# Editing a nanobody against a Nocardia SnoaL-like domain

The target is a SnoaL-like domain from Nocardia: MHTNRPSHSDATSTHDSVHRHATVAVPHVGPQPARRLSGAIRRAALTGTFALLAAAATACTAGGGAAPMDSVRDDEAEISRLVTRLGVALDEHDFQALPQLFTPEATATTPGGTAVGRDKVIAQATRNHTDFPNLQHIVSGVLVDVNGDRAEVRANLVGYFGRADDPEPVRRIGGVYRFGAVRTEDGWRFDALTVRQVWRIERETAA

The starting binder is a nanobody (VHH) of 113 residues: DVQLVESGGGLVQPGGSLRLSCAASESIAGIFFLAWYRQGPGEQRELVAVIDIDGNTGYADSVKGRFTISRDNAKNMVYLLMSNLRPEDTAVYYCNRGSPDPWGQGTQVTVSS

Structure prediction before any mutation:
Amino acid sequence: MHTNRPSHSDATSTHDSVHRHATVAVPHVGPQPARRLSGAIRRAALTGTFALLAAAATACTAGGGAAPMDSVRDDEAEISRLVTRLGVALDEHDFQALPQLFTPEATATTPGGTAVGRDKVIAQATRNHTDFPNLQHIVSGVLVDVNGDRAEVRANLVGYFGRADDPEPVRRIGGVYRFGAVRTEDGWRFDALTVRQVWRIERETAA
Amino acid sequence: DVQLVESGGGLVQPGGSLRLSCAASESIAGIFFLAWYRQGPGEQRELVAVIDIDGNTGYADSVKGRFTISRDNAKNMVYLLMSNLRPEDTAVYYCNRGSPDPWGQGTQVTVSS
Repeated sequence: MHTNRPSHSDATSTHDSVHRHATVAVPHVGPQPARRLSGAIRRAALTGTFALLAAAATACTAGGGAAPMDSVRDDEAEISRLVTRLGVALDEHDFQALPQLFTPEATATTPGGTAVGRDKVIAQATRNHTDFPNLQHIVSGVLVDVNGDRAEVRANLVGYFGRADDPEPVRRIGGVYRFGAVRTEDGWRFDALTVRQVWRIERETAA
Repeated sequence: DVQLVESGGGLVQPGGSLRLSCAASESIAGIFFLAWYRQGPGEQRELVAVIDIDGNTGYADSVKGRFTISRDNAKNMVYLLMSNLRPEDTAVYYCNRGSPDPWGQGTQVTVSS
């Protein structure tokens, strides 16, 4: 006779459901067809103006049409790597890597305000991350629009912020990155970024 | 090419106010970042204020609390409201997205006497 319910589930686990297991499976950013924007695609002034990085193999004999396509794809890849490098530098507290991602005039906007100038951008990033030894910036949904020597980037961000002695994050944020990027003599660099916060979960602390 | 045309400059006394306008030749609704720069006599061009697509703003320390940037996507306009003007604010003011974009003629602001 089946007299028991397997009902010893902890009903109190729904007691304070202000938090959800908002574990969002972050989709990997797969290769996507480059959306070609109008504008001058500048060839790198490297020793191989025909040196598409990948792509002598695609030598489209159609009068250089492949070169603009390969250059846009290379630009998008480089800019996407900047987004990745930013997250890695923050997560690993490698704040000395940050200056090489930004132009001198760069700005960074967060809900707390906007830093104007690269040194202030780095100082703001350092202040916001130094006290969290356990960090993850998970970035997905990356869209890159290149127009000549300028690009605009949109991405989703989920950030996890943890303290040294705690296996659980004390703060989780969800947001949208928006970047401006420009081609410089040394490659692509961010000249602006914004984090627009969409949601935030702070773990309650005793009053 | 996107053209950004500045206007609204002039001569003002210290402590005065001006509003600069920047008219865009194309829609600005999709532009992530727009900014005001200035270049004083014998000086390098410097960023003064920035506004993003969501309306968040940032300011150089020298103008914080005195200048306000805004954007009106319906009118394709960016504005810089300048108040409590000082002689050191004398410059040609430019509206731009930044360095690789072409610079317009700018609009002269002169704060004197």

The site lies mostly on the target's strands, where small side chains such as T107, A192 and T194 sit among charged ones, including R150, E152, R178 and D191. All structures and binding effects here are computed, and none has been measured.

Residues are numbered sequentially along each chain, with no antibody numbering scheme. Each variant is made from the baseline, the best design so far, and compared with it.

1. Problem: True or false: with F33->Y in CDR1, the binder no longer binds as well as the baseline. Solution: True, it is predicted to bind less well. Binder F33 lies against target R178, F179, G180, A192, L193 and T194, whereas the tyrosine variant has no reliable placement. The added hydroxyl may lack room or a hydrogen-bond partner on this patch. The starting design remains the baseline.

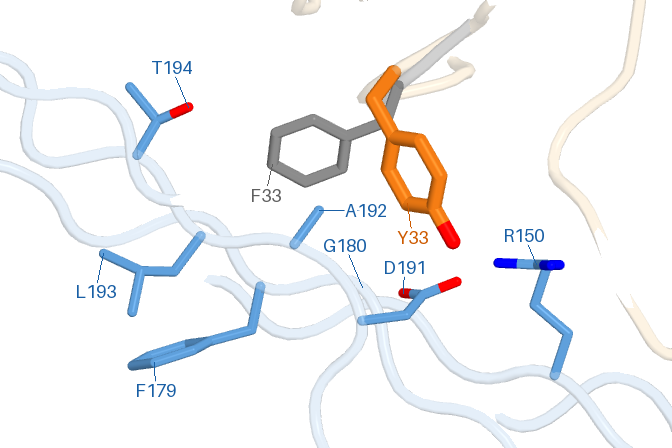
F33->Y overlaid on the baseline pose, with the old side chain gray, the new one orange, and target residues including F179, G180 and A192 blue. The close-ups each come from a single predicted structure, whose polar contacts are dashed; the description keeps to bonds found in a majority of the models.

2. Problem: Does R97->K in CDR3 help or hurt? Solution: It hurts predicted binding. Binder R97 forms a salt bridge with target E152 and a backbone hydrogen bond to target R150, resting against the latter despite their like charges. Lysine keeps the charge, but the variant cannot be placed with confidence. Arginine's reach and flat tip may matter here, and R97 stays.

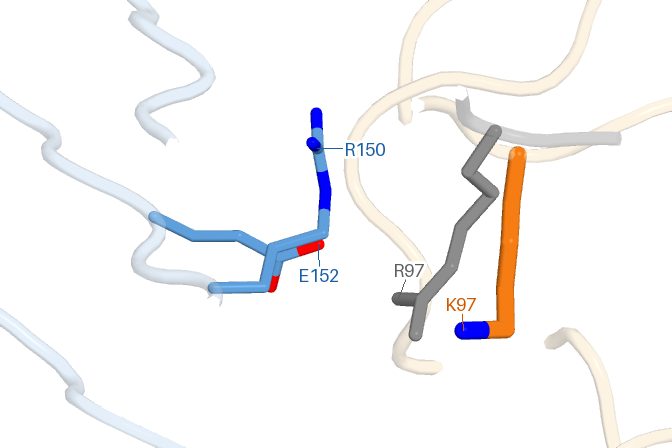
R97->K beside target R150 and E152.

3. Problem: Is binding preserved with F32->I in CDR1? Solution: No, it is predicted to fall sharply. Binder F32 leans on target E152, R154 and R178 and makes a backbone hydrogen bond to E152. The variant has no dependable structure, but a flat ring plausibly covers the carbon stems of these charged residues better than branched isoleucine does. The edit is dropped.

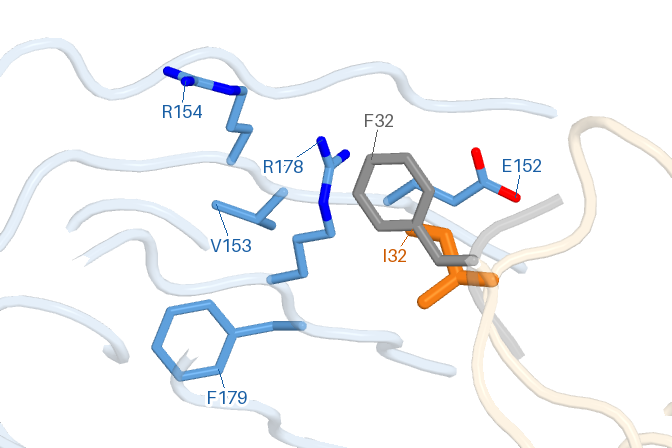
F32->I among target E152, R154 and R178.

4. Problem: True or false: D101->G in CDR3 weakens binding. Solution: False; the binder is now predicted to bind better. Glycine gives up a salt bridge to target R150 and makes no lasting contact itself, and binder G98 loses its backbone hydrogen bond to that arginine. Meanwhile, binder framework residue L47 gains a backbone hydrogen bond to target E105 and contact with E105 and T107. A more flexible loop may let the nanobody settle differently. This variant becomes the baseline.

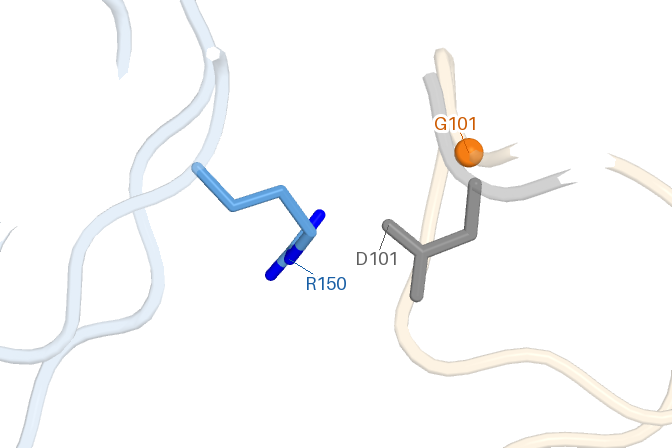
D101->G next to target R150.

5. Problem: With binder G101 in place, does F33->Y help or hurt? Solution: It hurts badly in the prediction. The binder's phenylalanine still covers target residues 178 to 180 and 192 to 194, and tyrosine again leaves the binding geometry unresolved. The change in CDR3 apparently does nothing to accommodate a hydroxyl in CDR1, so F33 stays.

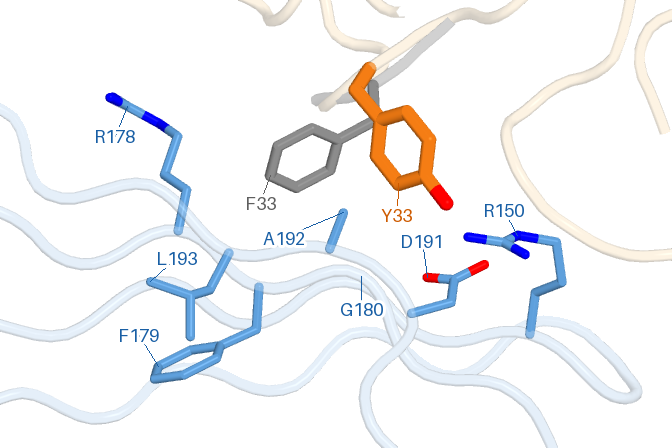
F33->Y superimposed on the baseline pose, near target R178, G180 and L193.

6. Problem: Is binding preserved with I53->Q in CDR2? Solution: No, predicted binding is much reduced. Binder I53 rests against target R178, and no clear pose emerges with glutamine. An amide could in principle hydrogen-bond to arginine, but the result suggests that nonpolar contact serves this spot better. The baseline is unchanged.

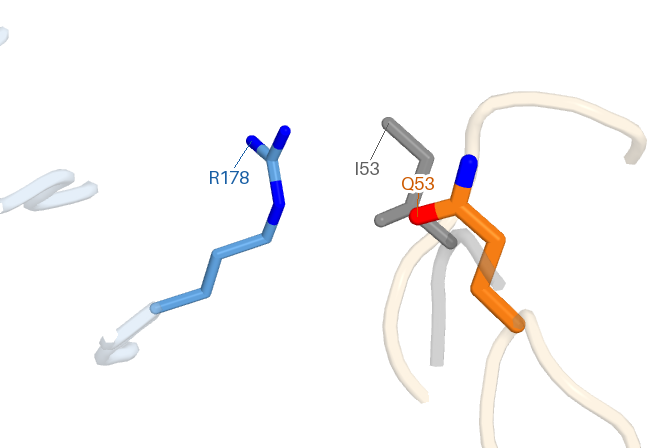
I53->Q beside target R178.

7. Problem: True or false: with D52->Y in CDR2, the binder falls short of the baseline. Solution: True, it is expected to bind far less well. Binder D52 hydrogen-bonds to target T194, while the variant's position is uncertain. Replacing a short carboxylate with a large ring probably sacrifices that bond and crowds the strand surface. D52 is kept.

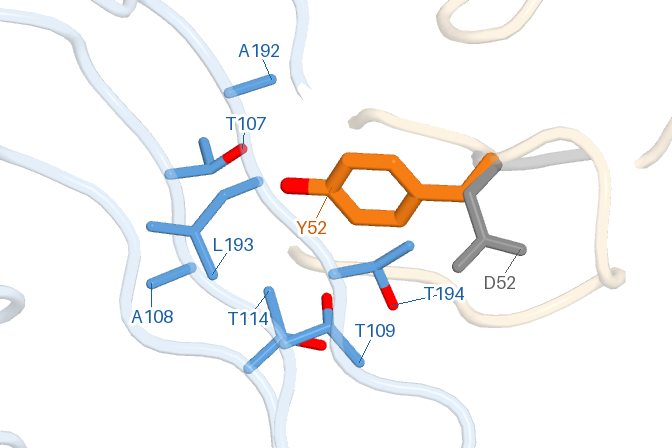
D52->Y laid over the baseline pose, with target T107, T109 and T194.

8. Problem: Does G58->S in CDR2 help or hurt? Solution: It hurts modelled binding severely. Binder G58 only grazes target T114 and V116, and the variant gives no trustworthy pose, so contacts do not explain the loss. Perhaps there is no space for a side chain, or the backbone needs a shape that glycine adopts most easily. The edit is discarded.

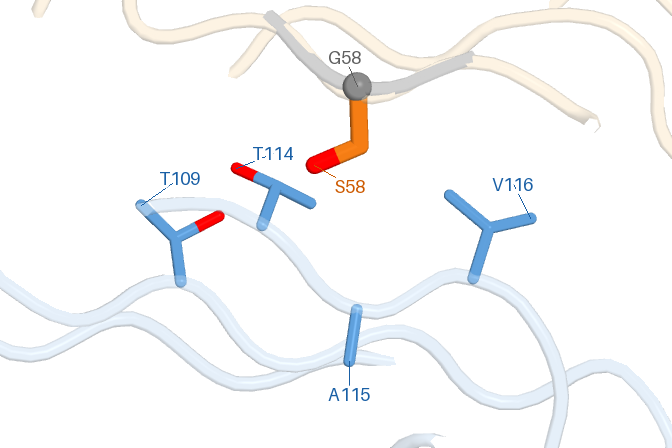
G58->S overlaid on the baseline pose, near target T114 and V116.

9. Problem: Is binding preserved with Y59->L in CDR2 and P100->D in CDR3 together? Solution: Preserved and improved, according to the prediction. Before and after, binder position 59 brushes target V116 and position 100 sits against target V182. The gain appears next door, where binder S99 now hydrogen-bonds to target D191 through both backbone and side chain, although binder L47 loses contact with target T107. Removing proline may free the loop, but this variant alone cannot separate the edits. Both enter the baseline.

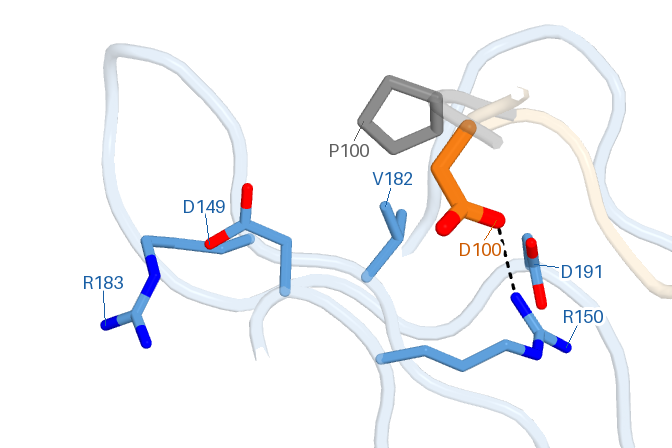
P100->D with target R150, V182 and D191.

10. Problem: True or false: the reversal L59->Y costs the binder some of its grip. Solution: False; it is predicted to bind about as well. Either side chain makes only glancing contact with target V116. Since restoring tyrosine changes so little, the preceding gain most likely comes from P100->D. The baseline keeps L59.

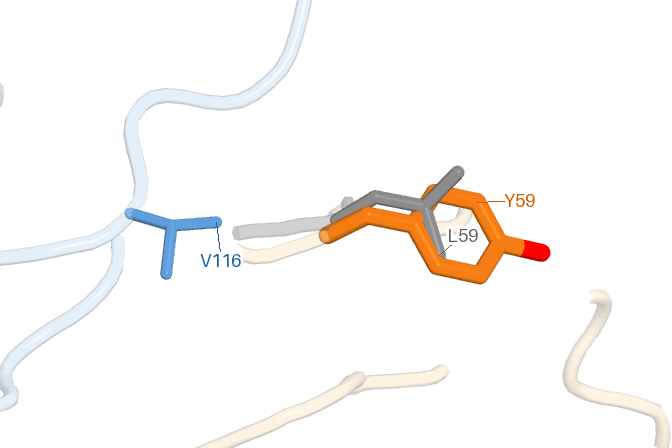
L59->Y near target V116.

11. Problem: On the baseline carrying L59, D100 and G101, does F33->Y help or hurt? Solution: It hurts, with a large predicted loss. Binder F33 occupies the same patch around target G180 and A192, and the tyrosine variant once more finds no convincing position. The poor fit of the hydroxyl seems to be local, since it persists as CDR3 changes. F33 remains.

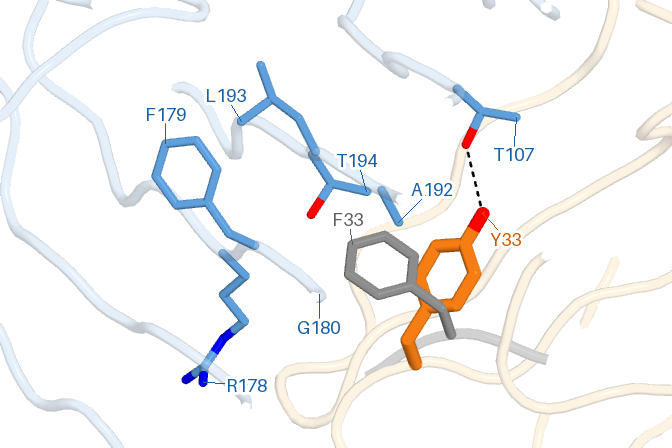
F33->Y with target F179, G180, A192 and T194.

12. Problem: Is binding preserved in the F32->H variant? Solution: No, computed binding drops steeply. Histidine offers a flat ring where binder F32 meets target E152, R154 and R178, yet the complex becomes poorly defined. Flatness alone appears insufficient, and phenylalanine's larger, less polar face probably matters too. The edit is not kept.

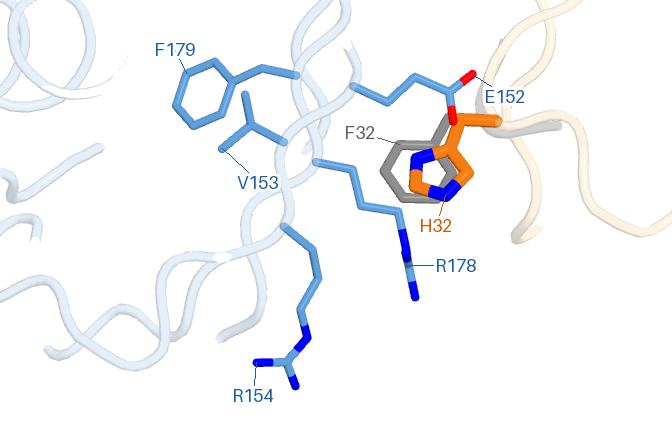
F32->H beside target E152, R154 and R178.

13. Problem: True or false: with F32->L and D100->F, the binder no longer matches the baseline. Solution: True, predicted binding is far weaker. The edits remove the CDR1 ring lying on target E152, R154 and R178 and add a bulky CDR3 ring where aspartate meets target V182. No reliable pose results. Earlier losses at binder position 32 make leucine a suspect, but either edit could be responsible, and both are dropped.

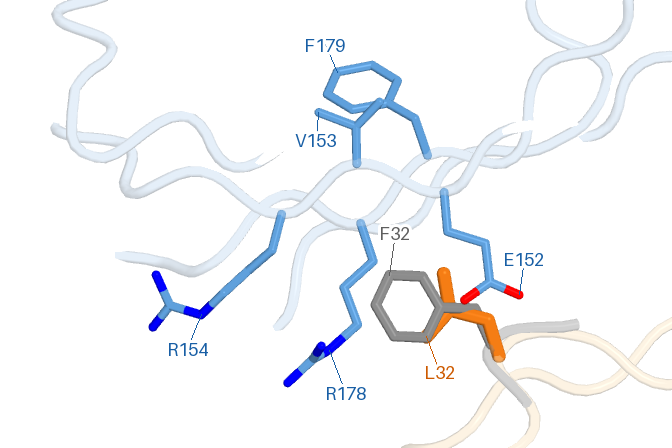
F32->L among target E152, V153, R154 and R178.

14. Problem: Does N56->T in CDR2 help or hurt? Solution: It hurts predicted binding greatly. Binder N56 touches target T109, whereas threonine touches target T194. Binder L47 trades its contact and backbone hydrogen bond with target E105 for contact with target T107, which binder V50 loses. Binder D54 and D100 gain packing against target R196 and R150, respectively. The branched side chain may nudge the interface into a poorer arrangement despite these gains. N56 stays.

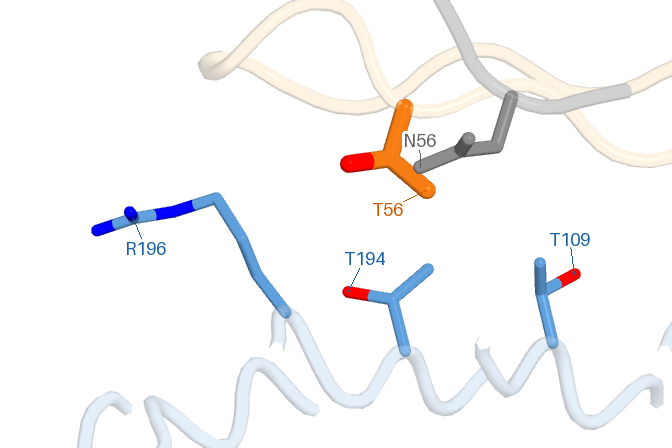
N56->T with target T109, T194 and R196.

15. Problem: Is binding preserved with L59->Y and S99->A together? Solution: No, it is predicted to weaken. Binder position 59 still just skims target V116. In CDR3, the hydrogen bonds from binder S99 to target D191 vanish, leaving alanine in faint contact with target E105, R150 and D191. Because L59->Y alone makes little difference, the missing serine hydroxyl is the likely cause. Neither edit is carried forward.

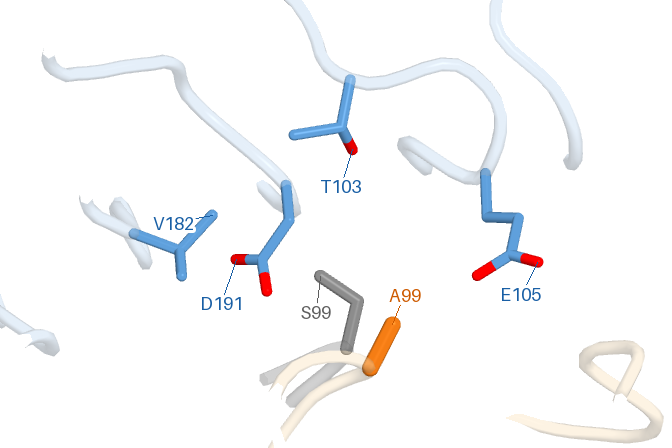
S99->A near target E105, V182 and D191.

16. Problem: True or false: D100->A in CDR3 leaves the binder weaker than the baseline. Solution: False; its predicted binding improves. Alanine keeps the contact with target V182 and adds a backbone hydrogen bond to target R150. That arginine also gains hydrogen bonds with binder N96 and the backbone of binder G101. A small nonpolar side chain plausibly suits the valine and lets the loop close around the arginine. This variant becomes the baseline.

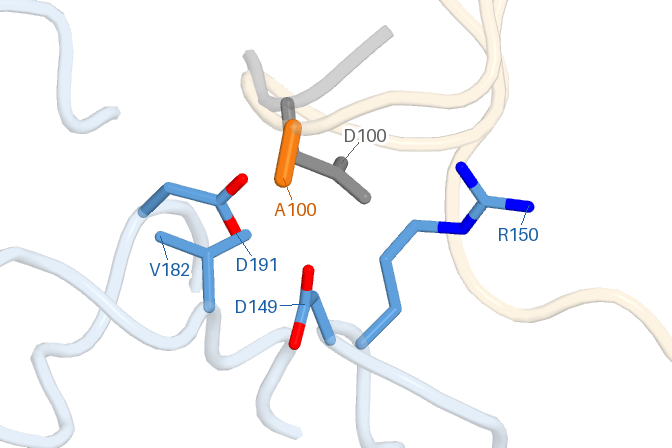
D100->A with target D149, R150 and V182.

17. Problem: Does combining F33->M with S99->R help or hurt? Solution: It hurts, by a wide predicted margin. Flexible methionine replaces the ring over target G180 and A192, and long arginine replaces the serine bonded to target D191. Arginine could pair with aspartate but may be too large here. With the pose uncertain and the edits made together, the loss cannot be assigned to either. Both are discarded.

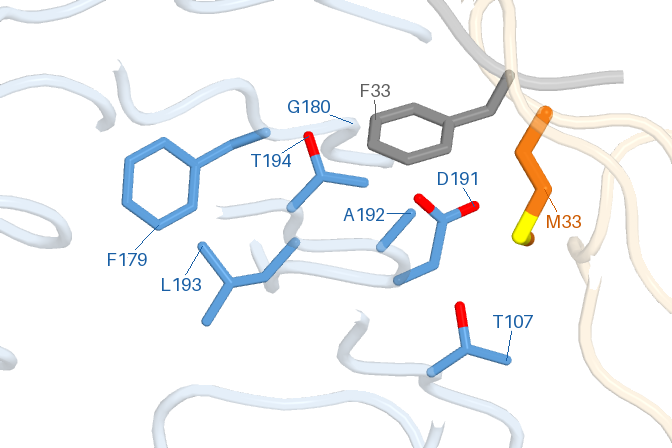
F33->M beside target F179, G180, A192 and L193.

The best design overall is variant 16, which carries Y59->L, P100->A and D101->G and is predicted to bind far better than the start, with a confidently modelled interface. Its sequence is: DVQLVESGGGLVQPGGSLRLSCAASESIAGIFFLAWYRQGPGEQRELVAVIDIDGNTGLADSVKGRFTISRDNAKNMVYLLMSNLRPEDTAVYYCNRGSAGPWGQGTQVTVSS

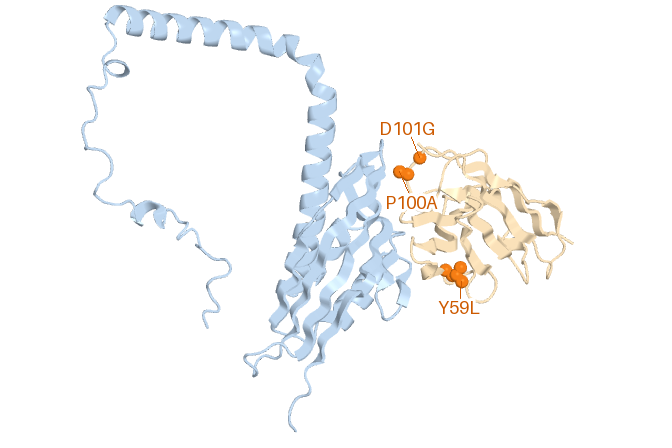
The whole final complex, with the target pale blue, the binder pale orange, and side chains that differ from the start as orange spheres.

For this target, the predictions favor phenylalanine at binder positions 32 and 33, one across target E152, R154 and R178 and the other over the patch around target G180 and A192. In CDR2 they favor a short hydrogen-bonding D52 for target T194, a nonpolar I53 against target R178, N56 against target T109, and glycine at 58. Position 59 accepts leucine or tyrosine. Binder D54 and D61 form salt bridges with target R196 and K120, though no variant tests them.

In CDR3, the predictions favor R97 paired with target E152, S99 bonded to target D191, and small uncharged residues at 100 and 101 that offer their backbones to target R150. That arginine also forms a salt bridge with binder D1 in the final model, yet aspartate at 100 or 101 fares worse than alanine or glycine, respectively. The predictions argue against adding a hydroxyl at 33, bulk at 52 or 58, polarity at 53 or branching at 56, and against assuming that lysine can stand in for arginine at 97.